# Side-chain swaps in a minibinder against a DUF86 protein

The target was a DUF86 domain-containing protein from a Chloroflexota bacterium.

Target sequence: MRPRANKYLRDILDATLLISQFADGKSFAEYESDVLLRSAVERQLTILCEAMAQLSVHDQSLAARITDYDAVIGMRIVLVHRYADLDDRRVWSTITLSLPTLIREVTELLEQG

Starting binder sequence: MTERERRRDIRNLIAYYALEIRIDTALARATARTRGGEPSGQREIARLLRLIAGFRRKIRYLRSL

Predicted complex (target, then binder):
């Protein structure tokens, strides 16, 4: 049983599901033009990436079972410290292409622990 | 902060930029297959190649630290 790691996994999953909900039924053009939607997605991405960083500090080998976990942690640095490098098209591509895998993997890890 | 934390941040940033290169490479290949003969597809491929080159320069810099 791993209660602290499961907290971080839950935080990742909750943020991921919210981003999926926010983006559902939207096009990139709608995302690009909607400052409220972009702000909401970026906030949840920041939460998701921070929770991944915390999981990695707590249990690196568990975090490493998540596809591209280290890239997600790296994205945190861009979101918080290099905001000028943040590109809306790239954020959109990341959330539309990568979130289904993340949801599946984190859900499986929570079921196993 | 600490040297260990700094090296971890550099490694994770490299991982982030590497993922972006993988995504842009896949998009460029898909565009070439579907719109490679059209001017709009050619412009998109050129844009993606410029982004990839920029990310490679960022990785090179981070590796020099």

All structures and binding effects described here were computed, and none was measured.

## Step 1

Carrying alanine 15 to valine and phenylalanine 55 to leucine, the binder was predicted to attach less firmly, so the starting design remained the running best. Position 15, on its first helix, still lay against target Asp70 and Ala71, and position 55, on its second, against target Arg90. These unchanged contacts did not reveal which swap hurt.

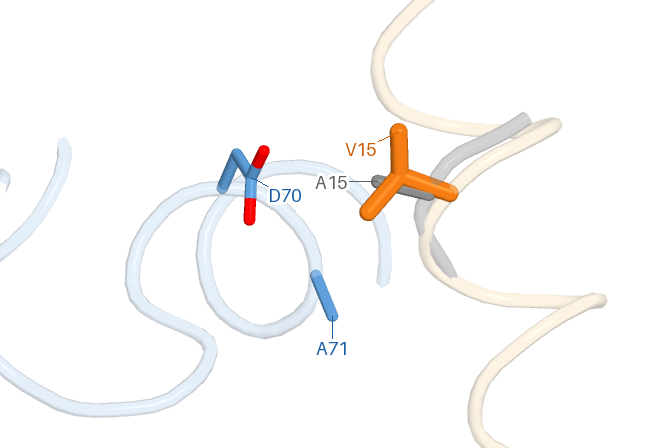
Alanine 15 (gray) to valine (orange), with target Asp70 and Ala71 in blue. Each close-up shows one of several predicted models, with close polar atoms joined by dashes; the text goes by what most predictions agree on, which may be fewer bonds.

## Step 2

Relative to the running best, leucine 27 to glutamate and threonine 34 to glutamate made the predicted interaction stronger, and both were kept. The binder's Leu27 had only grazed target Ser93, whereas glutamate hydrogen-bonded to it. Position 34 had no lasting target contact before or after, making the new bond the likelier explanation, though the swaps came together.

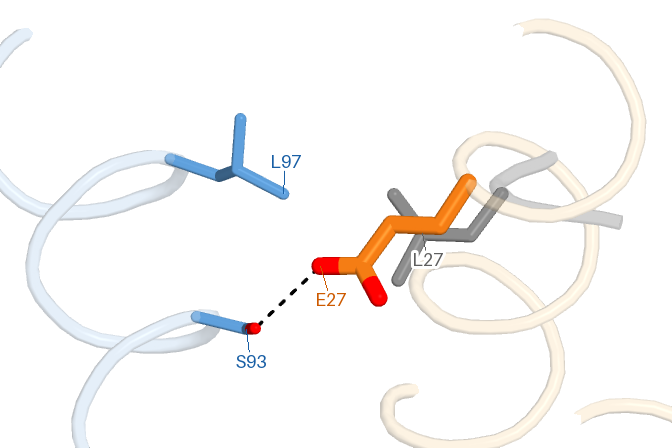
Leucine 27 to glutamate, with target Ser93 and Leu97.

## Step 3

After glutamate 20 to glutamine and aspartate 24 to asparagine, the binder showed a gain in computed affinity, and both swaps were carried forward. Position 20 stopped leaning on target Arg90 but kept its hydrogen bond to target Thr94. Position 24 went from brushing that arginine to hydrogen-bonding with it. Neutral amides could evidently serve beside a positive charge, though neither could be credited alone.

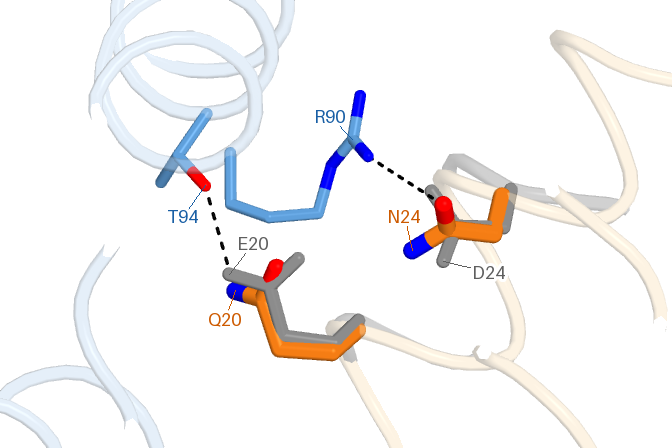
Glutamate 20 to glutamine and aspartate 24 to asparagine, with target Arg90 and Thr94.

## Step 4

With asparagine 12 to leucine, predicted affinity stayed roughly put, and the swap was dropped. Asparagine had rested on target Ile73, and leucine also reached target Asp70 and Ile77. Meanwhile binder Arg8 came near target Arg76, and their repulsion may have offset the extra packing.

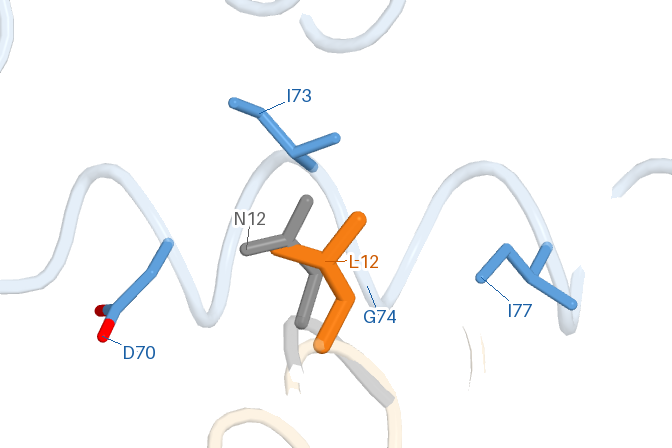
Asparagine 12 to leucine, with target Asp70, Ile73 and Ile77.

## Step 5

Leucine 13 to tryptophan was a predicted regression from the running best and was discarded. The larger side chain kept leucine's contact with target Ile77 and added target Tyr83. Touching more surface did not help, perhaps because the rigid rings fitted poorly.

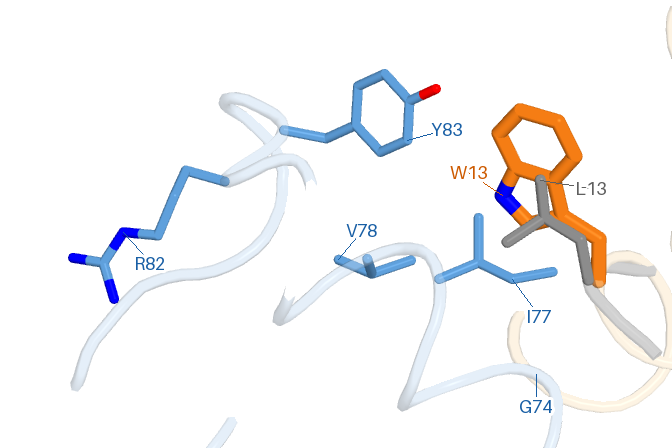
Leucine 13 to tryptophan, with target Ile77, Val78 and Tyr83.

## Step 6

Carrying asparagine 12 to histidine and leucine 19 to phenylalanine, the binder was expected to attach about as firmly, and neither swap was kept. On the target, histidine touched Asp70 as well as Ile73, while phenylalanine extended from Ala71 to Asp68 and Thr94. Binder Ile23 lost its own contact with that threonine, suggesting a trade with little net benefit.

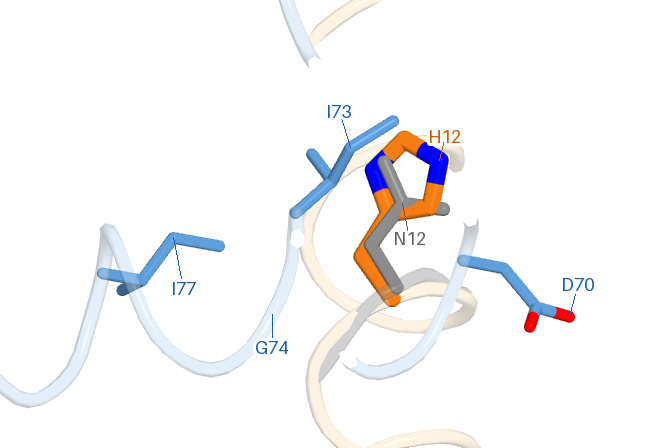
Asparagine 12 to histidine, with target Asp70 and Ile73.

## Step 7

Relative to the running best, leucine 51 to glutamate made the modelled interaction stronger, and it was adopted. Leucine, on the binder's second helix, had scarcely reached target Arg90, but the negatively charged glutamate formed a salt bridge with it. Binder Gln20 also gained a hydrogen bond and packing there, so the bridge may have held the arginine where other side chains could use it.

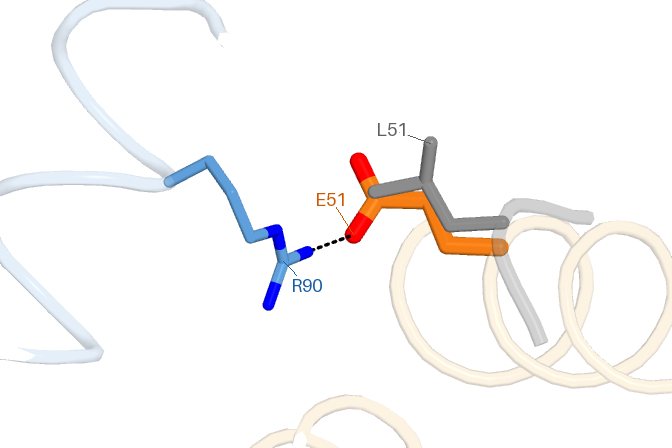
Leucine 51 to glutamate, with target Arg90.

## Step 8

After leucine 13 to alanine and glutamate 51 to aspartate, the binder showed a loss in predicted affinity, and the running best stood. Alanine gave up target Ile77 and only skimmed target Gly74. Aspartate kept the negative charge but, being one carbon shorter, lost the salt bridge to target Arg90. Either loss of reach could have been responsible.

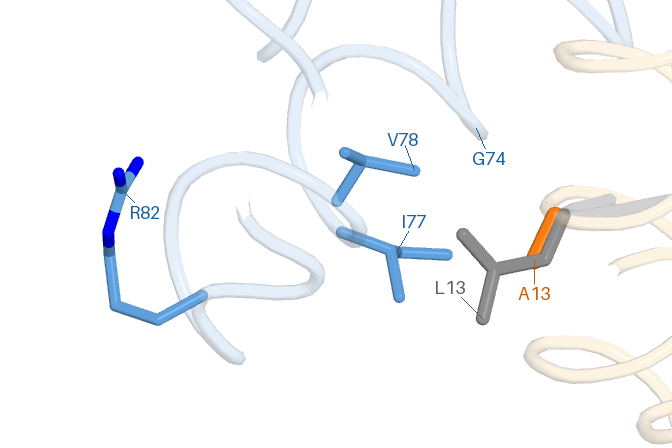
Leucine 13 to alanine, with target Gly74 and Ile77.

## Step 9

With arginine 7 to glutamine and asparagine 24 to aspartate, computed affinity hardly moved, and both were set aside. Neither residue at position 7 steadily engaged the target. At position 24, a salt bridge replaced the hydrogen bond to target Arg90, perhaps adding little because binder Glu51 already paired with that charge.

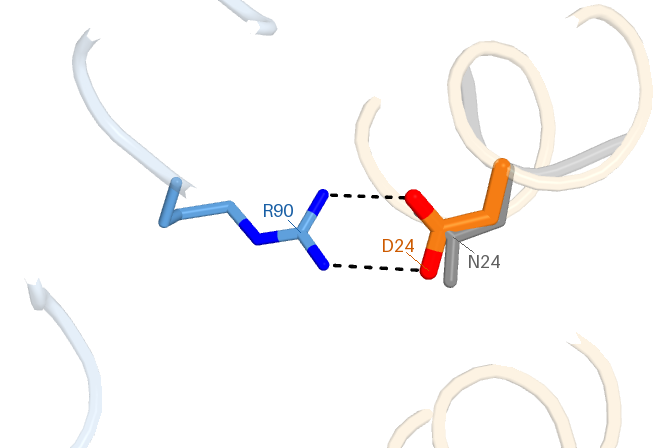
Asparagine 24 to aspartate, with target Arg90.

## Step 10

Tyrosine 16 to glutamine came out as a predicted setback, so tyrosine stayed. Its ring had covered target Gly74, Met75 and Val78, and glutamine missed the valine. Binder Ile23 also lost its packing against target Ser93. A broad aromatic face probably suited this nonpolar patch better than a slender polar chain.

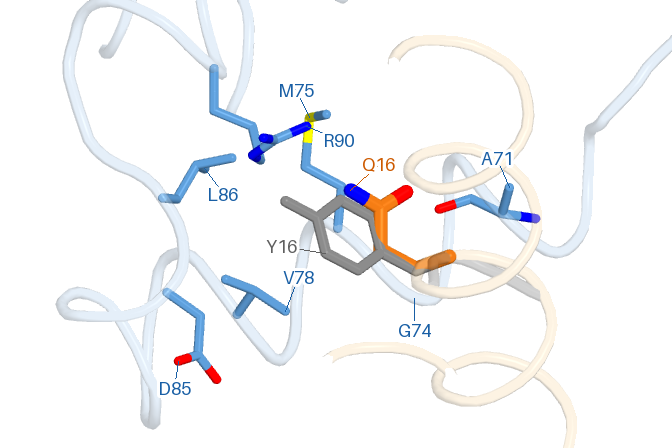
Tyrosine 16 to glutamine, with target Gly74, Met75 and Val78.

## Step 11

Carrying aspartate 9 to arginine, the binder was predicted to hold on with about equal firmness, and aspartate was retained. Both side chains met target Ile77, and arginine added a hydrogen bond to target His81. Tolerance of a charge reversal suggested that charge mattered little here.

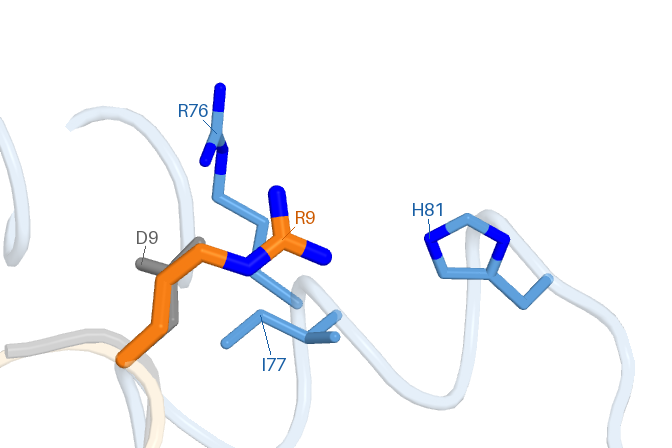
Aspartate 9 to arginine, with target Arg76, Ile77 and His81.

## Step 12

Relative to the running best, alanine 15 to isoleucine made the predicted interaction far weaker, and it was rejected. Both residues sat against target Asp70 and Ala71, so no lost partner explained the drop. The likely reason was crowding: a branched side chain may have wedged the helices apart where only a methyl group fitted, consistent with valine in step 1.

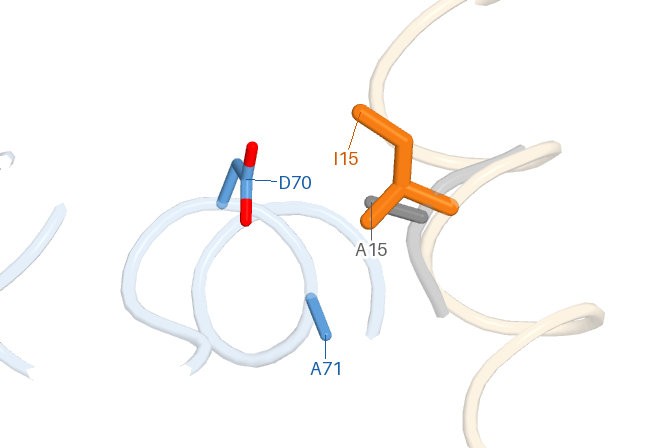
Alanine 15 to isoleucine, with target Asp70 and Ala71.

## Step 13

After aspartate 9 to glutamate and lysine 58 to arginine, computed affinity was near parity with the running best, which stayed in place. Position 9 still rested on target Ile77. Position 58 went from glancing contact with target Asp85 to equally faint contact with it and target Tyr83. Both swaps preserved charge and added little.

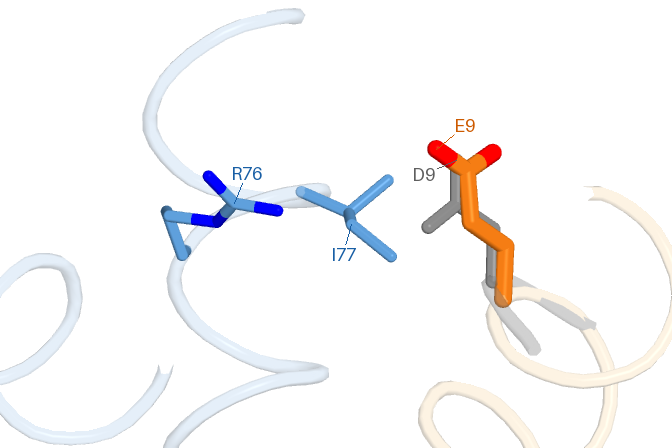
Aspartate 9 to glutamate, with target Arg76 and Ile77.

## Step 14

With tyrosine 16 to phenylalanine and glutamate 51 to arginine, predicted affinity decreased, and neither was adopted. Phenylalanine kept tyrosine's packing partners and added target Leu86. Arginine bridged to target Asp87 but pressed a positive charge against target Arg90, replacing the earlier salt bridge. Binder Gln20 lost its hydrogen bond to Arg90, although binder Glu27 gained a bridge to it. The charge reversal seemed the likelier cause but was not isolated.

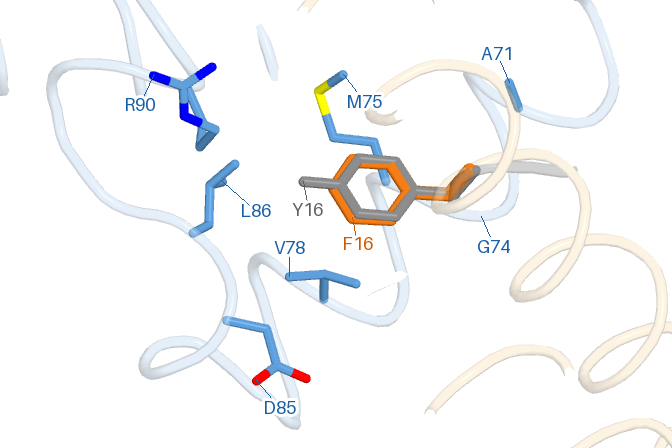
Tyrosine 16 to phenylalanine, with target Gly74, Met75, Val78 and Leu86.

## Step 15

Glutamate 34 to threonine with proline 39 to glutamate brought essentially no predicted change, and the running best was retained. Neither position held a steady target contact in either form. Since undoing the swap at 34 seemed harmless, binder Glu27 probably accounted for the gain in step 2.

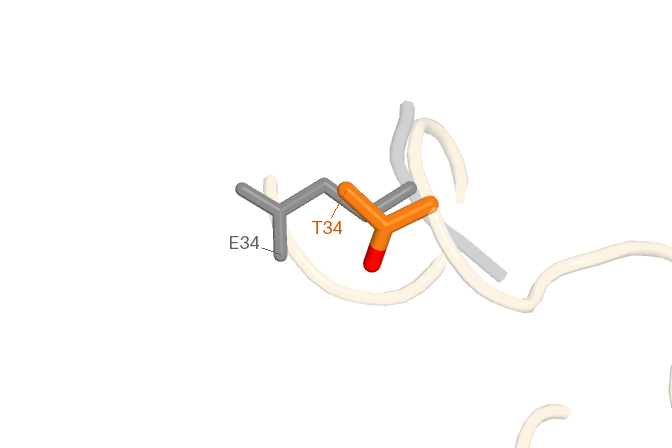
Glutamate 34 to threonine, with no target residue near enough to draw.

## Step 16

Carrying alanine 15 to tyrosine and glutamine 20 to aspartate, the binder was expected to attach far less firmly, and both were dropped. Tyrosine kept target Ala71 but lost target Asp70. Aspartate exchanged hydrogen bonds with target Arg90 and Thr94 for a salt bridge to the arginine, and binder Ile23 slipped off the threonine. Crowding at 15 was again plausible, though the lost bonds may have contributed.

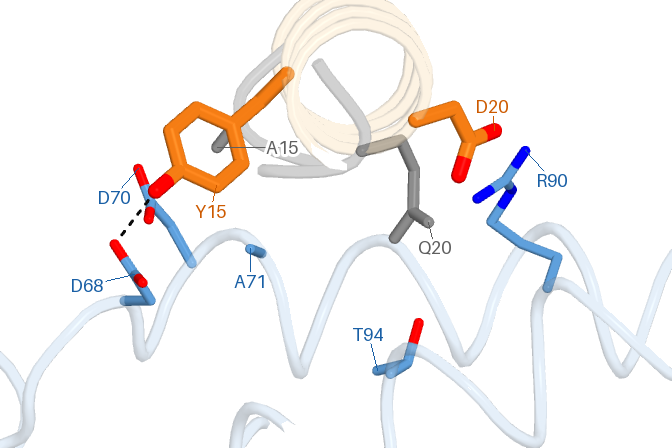
Glutamine 20 to aspartate and alanine 15 to tyrosine, with target Asp70, Ala71, Arg90 and Thr94.

## Step 17

Relative to the running best, leucine 13 to isoleucine and glutamate 51 to arginine made the modelled interaction much weaker, and neither survived. Isoleucine still met target Ile77. Arginine again traded the bridge with target Arg90 for one with target Asp87, leaving like charges close together. Binder Gln20 lost its bond to Arg90, binder Ile23 left target Ser93, and binder Tyr16 gained target Ala71. The steeper fall than in step 14 hinted that shape at 13 also mattered.

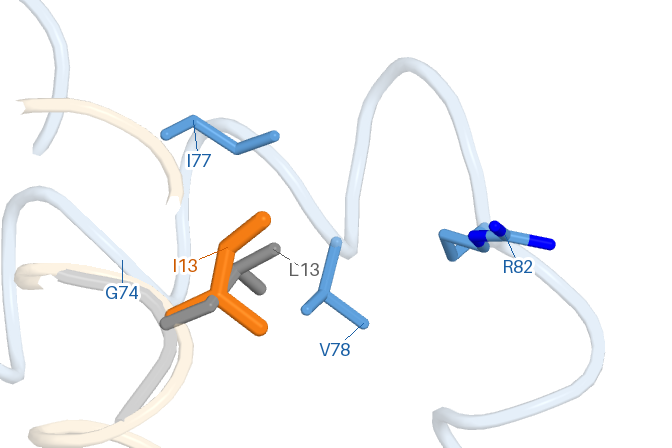
Leucine 13 to isoleucine, with target Gly74, Ile77 and Val78.

## Step 18

After leucine 13 to valine and alanine 15 to asparagine, the binder lost predicted affinity, and the running best held. Valine still touched target Ile77, while asparagine kept target Asp70 and Ala71 and hydrogen-bonded to the former. The contacts did not explain the loss, though shorter reach at 13 or added bulk at 15 might have.

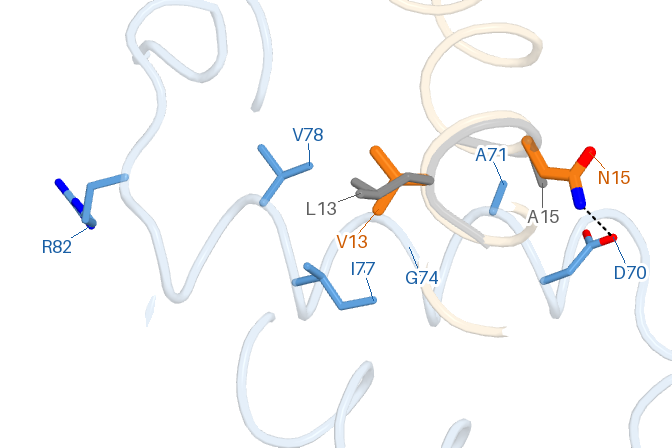
Leucine 13 to valine and alanine 15 to asparagine, with target Asp70, Ala71 and Ile77.

## What the predictions favored

The overall best design came from step 7 and was predicted to bind far better than the start. Its new residues were Gln20, Asn24, Glu27, Glu34 and Glu51.

Final binder sequence: MTERERRRDIRNLIAYYALQIRINTAEARATARERGGEPSGQREIARLLREIAGFRRKIRYLRSL

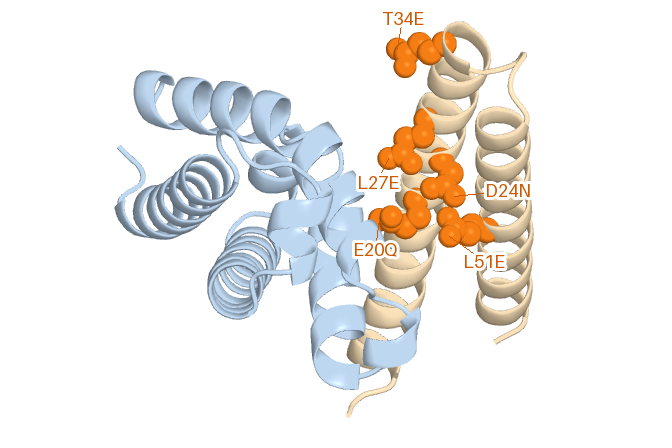
The final complex, with the target pale blue, the binder pale orange and side chains differing from the start as orange spheres.

Against the target helix bearing Asp70 to Val78, the predictions favored a close nonpolar fit from the binder: a small alanine at 15, leucine at 13 and an aromatic ring at 16. Around target Arg90, Ser93 and Thr94, they favored polar partners long enough to reach, namely glutamate at 51, probably glutamate at 27, and glutamine at 20 alongside asparagine or aspartate at 24.

The final interface also used binder residues that were never varied. Tyr17 hydrogen-bonded to target Asp85, Arg22 bridged to target Asp68, and Ile23 lay across target Ser93, Thr94 and Leu97. Binder positions 9 and 12 tolerated the swaps tried, but extra contacts there brought no predicted gain.

The clearest thing to avoid was bulk at binder position 15. The predictions also disfavored tryptophan at 13 and loss of the ring at 16. On the weaker evidence of paired swaps, they argued against other replacements for Leu13 and against shortening Glu51 or reversing its charge.